Designing a minibinder against a Bacillota recombinase family protein

The target is a recombinase family protein from Bacillota.

Target sequence: MKKKLKAWIFCRVAPHSPTSLLTFQKEQLEEIAEACNMEVVGTTQVISDGKWLNGFEIKSLLIQIRRKKFDILLINSPYRISIYPDVYEEFETICRLYNVKVLTYMDYISK

Starting binder: MSREELEREIREKIELFRKNIDKFPPEIAKFFEKKAKIFLENPNLSIEELRQLLSATSLIDFFVQ

The predicted pose of the binder on its target:
């Protein structure tokens, strides 16, 4: 059996969103992991407005990225990481520096 | 956050970046240099522009810890 790629699932919804949206994001990303034969090694679920990257859950995710604990970050869309496109692009640059590929749900379904 | 609080926090992050410039990969340093320039050269930024700058400069902590 080939060694599985390690995936981390990251989900975020705005404070006034139905909690079911968080579950829905998680389920969509779990489907990707299963379809691509990835081992999910972590899941982060956050309720925040997406404006701040210094929250505990984002900080913890960045530490795992720096330590190269997984290969693929699964997110629904870039907006889940930050509502600011330039901040997201810098986050993705950090991922690339540590050989973590960000895979979005939209990337997956467009195949 | 008030305007004054946003400006204070951003200034603190920029100073932290400058004191620790050797800890930043070049492409990352360029990003923070650009944000610092925007903040320092534009005294009349809107509250939302300041929020965006603070969000962007919060990533400085990742490299300095």
């Amino acid at each position: 059996m080939k060694k599985k790629l390690k995936a981390w699932i990251f989900c975020r919804v705005a404070p006034h969103s139905p909690t079911s949206l968080l579950t829905f994001q998680k389920e969509q990303l779990e489907e990707i992991a299963e379809a691509c034969n990835m081992e999910v090694v972590g899941t982060t679920q956050v309720i925040s407005d997406g404006k701040w990257l210094n929250g505990f859950e984002i900080k913890s995710l960045l530490i795992q990225i720096r330590r190269k604990k997984f290969d693929i970050l699964l997110i629904n869309s870039p907006y889940r990481i930050s509502i600011y496109p330039d901040v997201y692009e810098e986050f993705e640059t950090i991922c690339r520096l540590y050989n973590v590929k960000v895979l979005t749900y939209m990337d997956y379904i467009s195949k | 956050m008030s305007r004054e609080e946003l400006e204070r926090e951003i200034r603190e992050k920029i100073e932290l970046f400058r004191k620790n410039i050797d800890k930043f990969p070049p492409e990352i340093a360029k990003f923070f240099e650009k944000k610092a320039k925007i903040f320092l050269e534009n005294p009349n930024l809107s509250i939302e522009e300041l929020r965006q700058l603070l969000s962007a400069t919060s990533l400085i902590d990742f490299f300095v810890q």

All structures here are computer models, and every binding outcome is a prediction drawn from them rather than a measurement.

The first candidate makes two swaps in the binder's third helix, E48D and F63I. E48 hydrogen-bonds to target Y84, and F63 rests against target I94. With both in place, predicted binding falls sharply, and no reliable bound arrangement emerges. Each swap shortens a contacting side chain, so lost reach is a plausible cause, though either could be responsible.

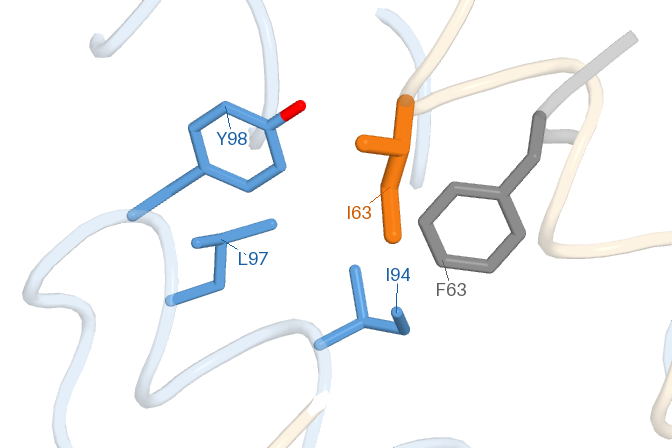
F63I near target I94, L97 and Y98, with the old side chain gray, the new one orange and target residues blue. Dashes in these pictures mark polar contacts in a single prediction; the discussion ignores those that don't recur across predictions.

Next come Q52K and T57L. Binder Q52 lies against target Y84 and hydrogen-bonds to target D86, while T57 has no lasting target contact. The pair may render the binder far less potent than the incumbent, the best design so far, by prediction. The model finds no convincing placement, leaving it unclear which swap does the harm.

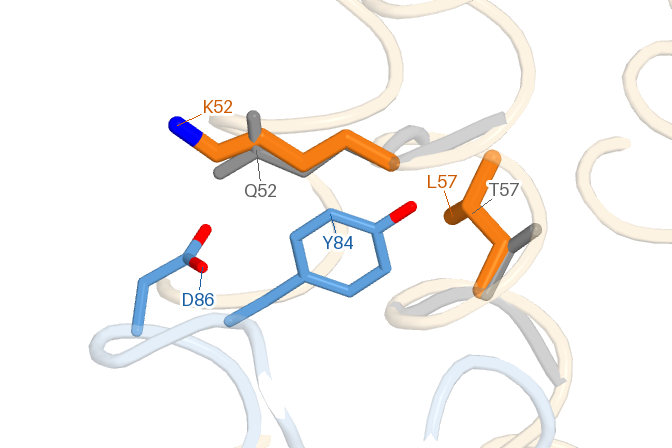
Q52K and T57L laid onto the earlier design's pose, with target Y84 and D86.

The next candidate pairs L53A with F62I. Binder L53 has no regular partner, whereas F62 contacts target L62, R66, I94 and Y98. It seems from the model that this variant binds more strongly, and it becomes the incumbent. The binder shifts: its I62 meets target K59, L62 and I63, its I28 reaches target Y98, and its K35 trades target D86 for E90. A smaller hydrophobic side chain may let the helix settle differently, although A53, still without a partner, could contribute.

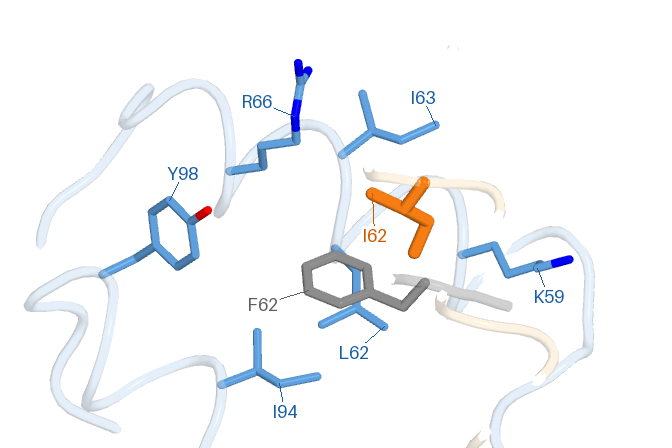
F62I among target K59, L62, I63, R66, I94 and Y98.

E27R reverses a charge in the binder's second helix, where E27 leans on target L97. Given this swap, the variant is expected to fall far short of the incumbent. Arginine keeps the L97 contact, so packing does not explain the loss. Charge may: E27 forms a salt bridge with target R96 in the starting design, and a positive residue would be unwelcome in that neighborhood.

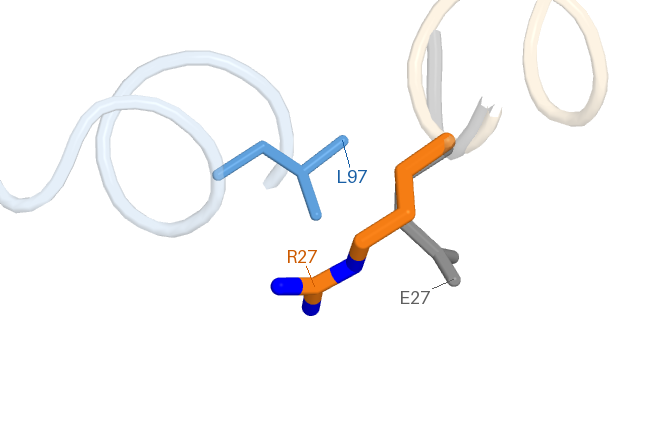
E27R beside target L97.

I28R and F31L alter the same helix. I28 sits against target L97 and Y98, and F31 against target E90 and T93. It would seem that the pair leaves predicted affinity much lower, with no dependable complex. Burying arginine's charge against a hydrophobic patch is probably costly, though removing the ring at position 31 may also matter.

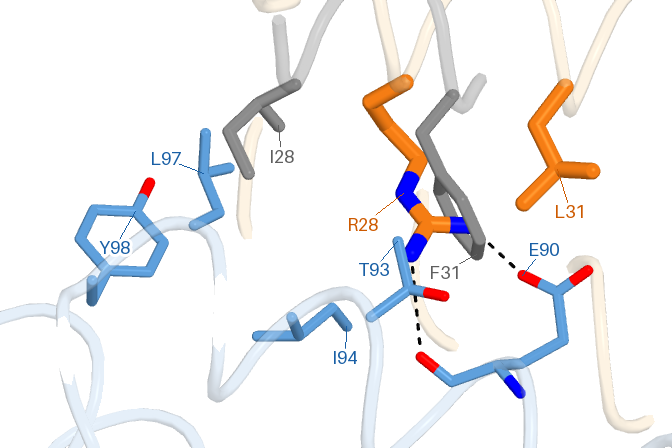
F31L and I28R with target E90, T93, I94, L97 and Y98.

F24V changes a binder loop residue with no persistent target contact. With it in place, computed binding rises greatly, and this candidate takes over as incumbent. Valine makes no steady contact either, but nearby E27 gains target T93 and a salt bridge to target R96, while I28 exchanges target Y98 for I94. Binder K35 loses target E90. The benefit appears indirect: a smaller loop residue may let the second helix seat better.

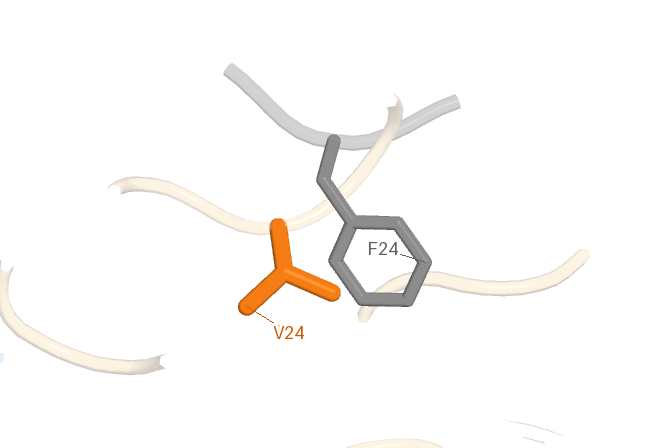
F24V, with no target residue close enough to be drawn.

Now E27R is combined with F31Y. E27 touches target T93 and L97 and pairs with R96, while F31 spans target E89, E90 and T93. In the prediction, these swaps may render the binder much less potent than the incumbent. R27 puts a positive charge near target R96, and Y31 hydrogen-bonds to target E90 but loses its other partners. Repulsion fits both results with E27R, and tyrosine's own effect cannot be separated.

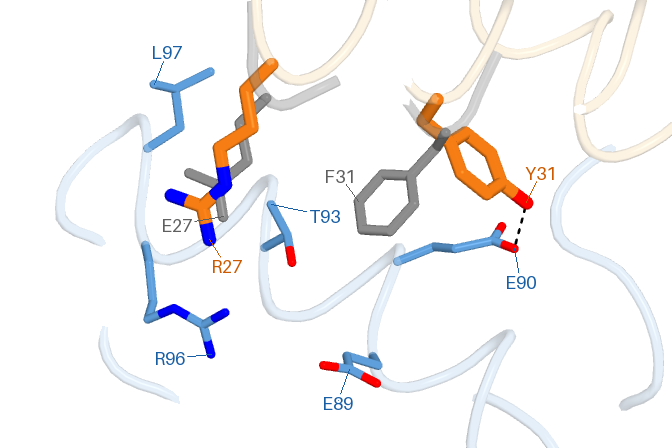
E27R and F31Y facing target E89, E90, T93, R96 and L97.

Q52I and S58G come next. Binder Q52 now rests on target W52 and hydrogen-bonds to D86, and S58 grazes target N54. It seems that the modelled variant binds far less strongly than the incumbent. I52 keeps W52 but cannot hydrogen-bond to D86, G58 only brushes target K59, and binder E48 loses its salt bridge to target K51. Contacts gained elsewhere apparently do not compensate, and glycine may also loosen the helix.

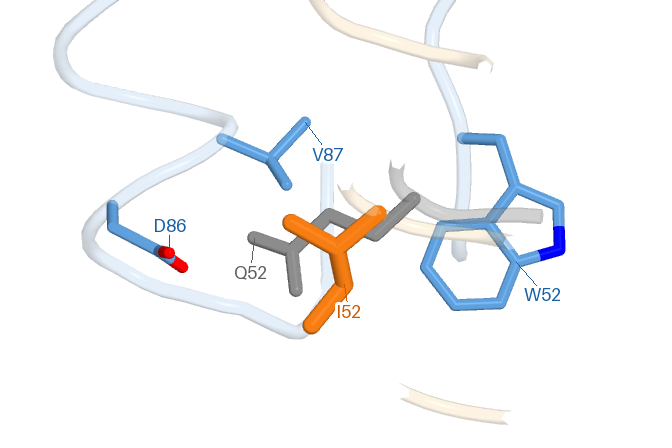
Q52I near target W52, D86 and V87.

The following candidate carries E48M and A56M. E48 forms the salt bridge with target K51, and A56 just reaches target E90. Given these swaps, the variant is expected to trail the incumbent by a wide margin. M48 settles against target W52 and M56 against E90. The added packing probably cannot repay a lost charge pair and a greasy side chain pressed against an acid.

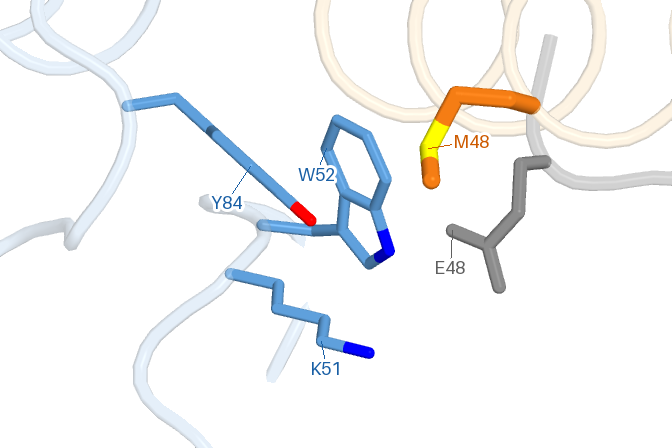
E48M with target K51, W52 and Y84.

P25Y and F63Q follow. Loop residue P25 lightly touches target L97 and Y98, and F63 lies against target R66 and Y98. It would seem that these swaps leave computed affinity far lower. Y25 contacts both of proline's neighbors and hydrogen-bonds to the L97 backbone, but Q63 only skims target I94 and Y98. Salt bridges from binder E48 to target K51 and binder D61 to target K59 also disappear. Losing the aromatic ring, the proline's rigidity or both could account for the drop.

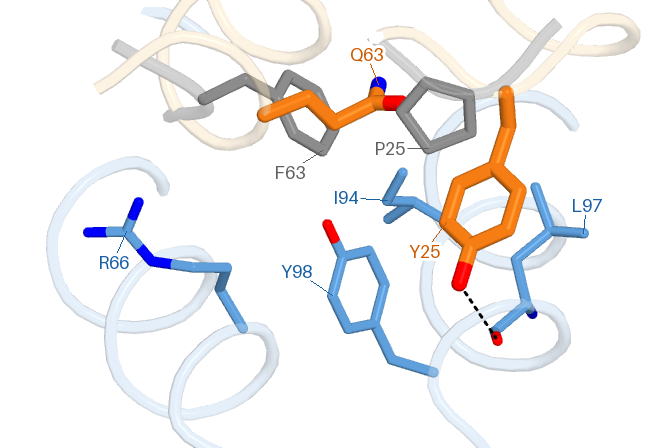
P25Y and F63Q with target R66, I94, L97 and Y98.

I21P, in a binder loop, and K35H, in the second helix, replace residues with no consistent target partner. With both in place, predicted binding rises, and the candidate becomes the incumbent. P21 makes no steady contact, H35 grazes target E90, and binder I62 loses target I63. These contacts do not explain the gain. Proline may stiffen the loop, but neither swap is tested alone.

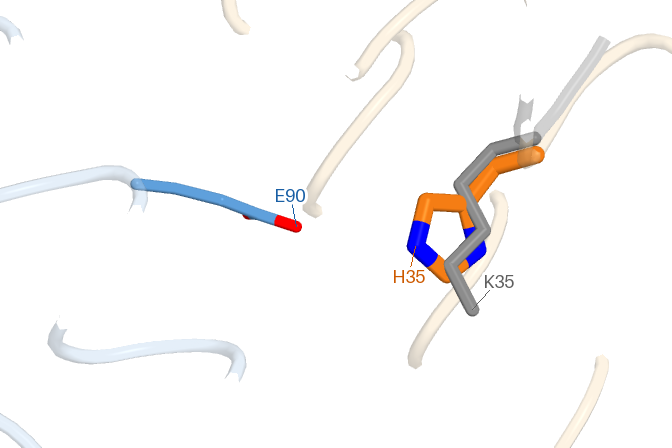
K35H beside target E90.

Next are E48Q and L59M. Binder E48 pairs with target K51, and binder L59 sits loosely among target L53, L62, E90 and I94. The swaps may render the binder less potent than the incumbent, according to the model. M59 packs more fully against target L53, L62 and I94, while Q48 meets target W52 and hydrogen-bonds to Y84. The salt bridge is gone, however, which again suggests that the charge at position 48 is worth more than extra packing.

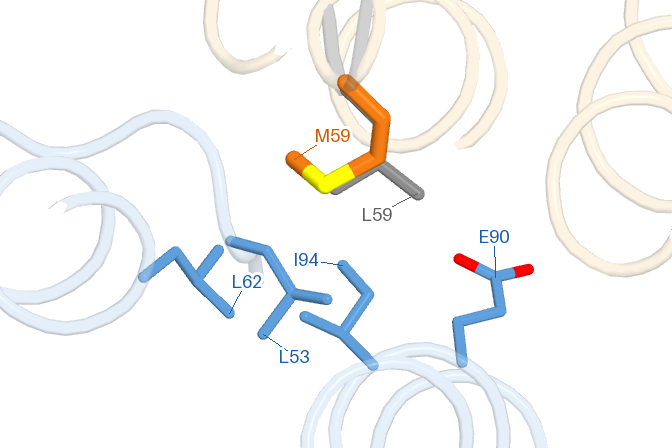
L59M among target L53, L62, E90 and I94.

F63D replaces the binder ring that rests on target R66 and Y98. It seems that this variant binds far less strongly than the incumbent in the prediction, which yields no trustworthy complex. Aspartate might in principle pair with arginine, but this site probably needs a broad nonpolar surface. That reading also fits the earlier candidates carrying isoleucine or glutamine here.

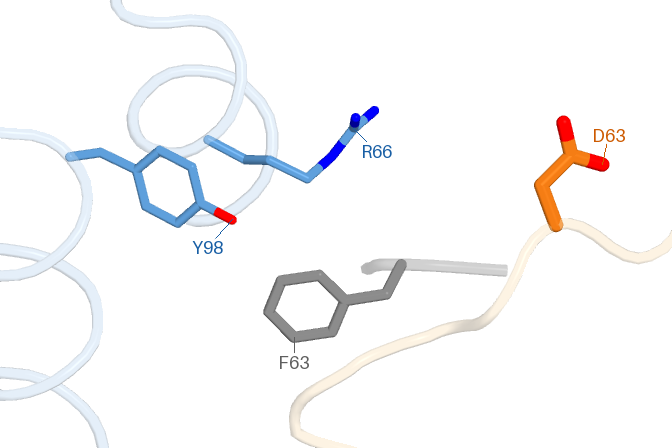
F63D laid onto the earlier design's pose, with target R66 and Y98.

R51H and A56V both lie in the third helix. Binder R51 lies against target W52, and A56 is at the edge of contact with target E90. Given the pair, the variant is expected to fall short of the incumbent. H51 and V56 keep the same partners, so contacts offer no explanation. Arginine may stack better on tryptophan, or valine may suit the helix less than alanine does.

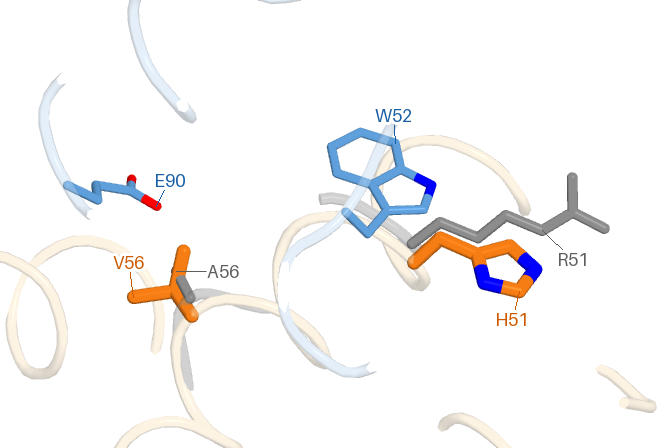
R51H and A56V with target W52 and E90.

Another candidate combines F31P and A56I. F31 covers target E89, E90 and T93, and A56 skims E90. It would seem that the swaps leave predicted affinity much lower, and no credible bound structure results. Proline lacks the backbone hydrogen that a helix needs and probably distorts this one, while isoleucine may add unwelcome bulk near E90.

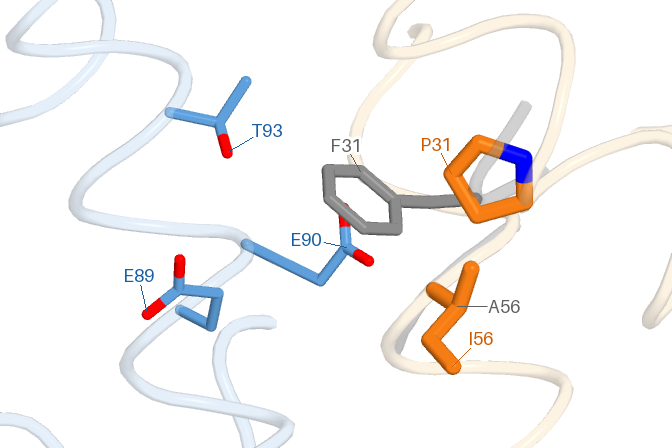
F31P and A56I near target E89, E90 and T93.

F31I is now paired with Q52K. F31 has the same three partners, and Q52 contacts target W52 and hydrogen-bonds to D86. With these swaps in place, predicted binding stays about level, and the incumbent is retained. I31 keeps target E90 and T93, while K52 keeps W52 and forms a salt bridge with D86. Both may be tolerated, or their effects may cancel. This casts suspicion on T57L in the earlier Q52K candidate, although the rest of the binder has since changed.

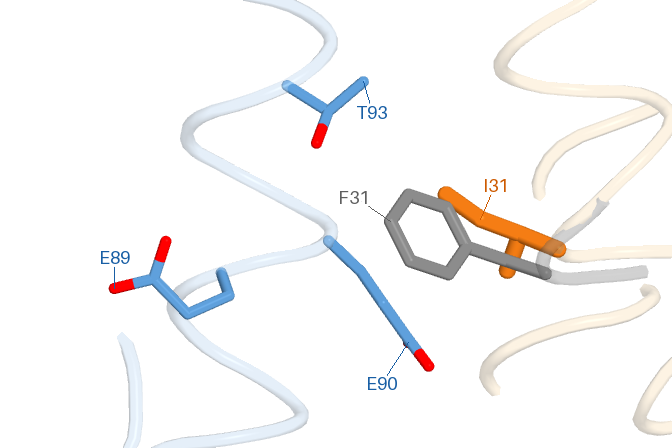
F31I against target E89, E90 and T93.

F31Y returns, this time with I62F. F31 spans target E89, E90 and T93, while binder I62 touches target L62 and R66 and hydrogen-bonds to R66 through the backbone. The pair may render the modelled binder far less potent than the incumbent. Y31 keeps only E90. F62 adds target I94 and Y98, but binder D61 loses target K59 and binder F63 loses target R66. The larger ring may displace its neighbors, though tyrosine could share the blame.

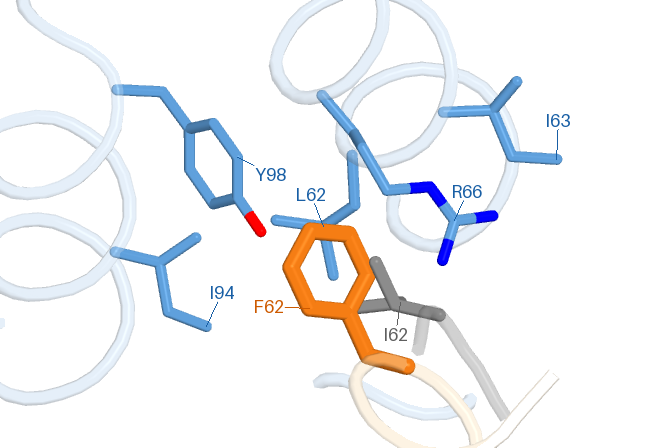
I62F among target L62, I63, R66, I94 and Y98.

Q52P replaces the glutamine that touches target W52 and hydrogen-bonds to D86. It seems that the variant is predicted to bind far less strongly than the incumbent, with no reliable docked arrangement. Proline probably kinks the third helix, and it offers D86 no hydrogen-bond donor.

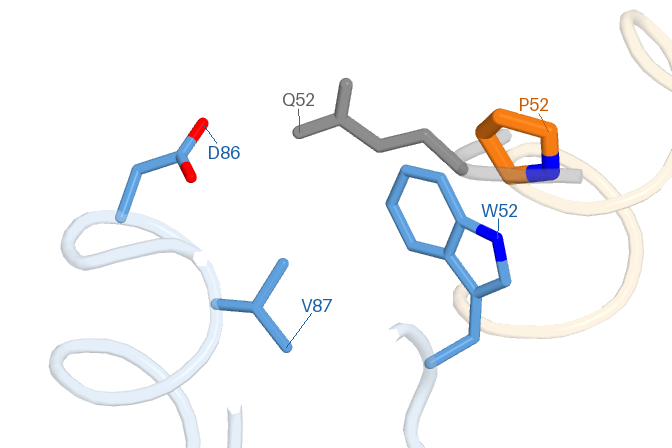
Q52P near target W52, D86 and V87.

The best design overall carries L53A, F62I, F24V, I21P and K35H. It is predicted to bind far better than the start, with a confidently modelled interface.

Final binder: MSREELEREIREKIELFRKNPDKVPPEIAKFFEKHAKIFLENPNLSIEELRQALSATSLIDIFVQ

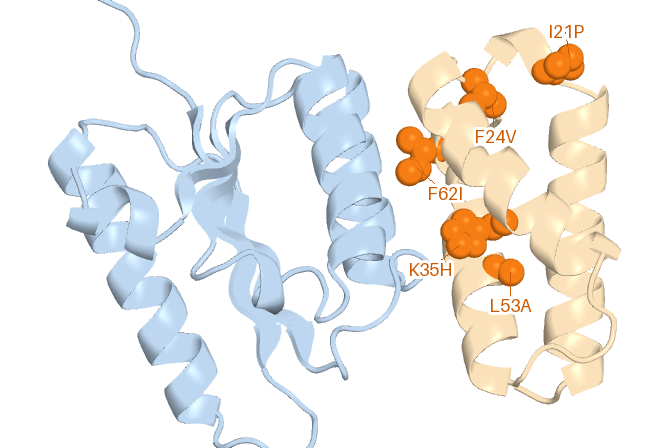
The whole final complex, with the target pale blue, the binder pale orange and side chains that differ from the start as orange spheres.

The predictions favor a binder that covers the target's exposed helical surface with nonpolar side chains. Binder P25 and I28 meet target L97, with I28 also reaching T93 and I94. Position 31 covers target E90 and T93 with phenylalanine, or possibly isoleucine. Isoleucine appears to suit position 62, against target L62 and R66, and phenylalanine suits position 63, against target R66 and Y98.

Around these contacts, the models favor complementary polar groups: glutamate at binder position 27 near target R96, glutamate at 48 for target K51, aspartate at 61 for target K59, and a donor such as glutamine or lysine at 52 for target D86. Binder R51, Q52 and S55 gather around target W52. Away from direct contact, valine is favored over phenylalanine at loop position 24.

The clearest things to avoid are arginine at 27, aspartate at 63 and proline within the contacting helices. Paired swaps also caution against a charge at 28, tyrosine at 31, a neutral residue at 48 and anything larger than alanine at 56. Extra contacts alone do not ensure better predicted binding, especially when a salt bridge is lost along the way.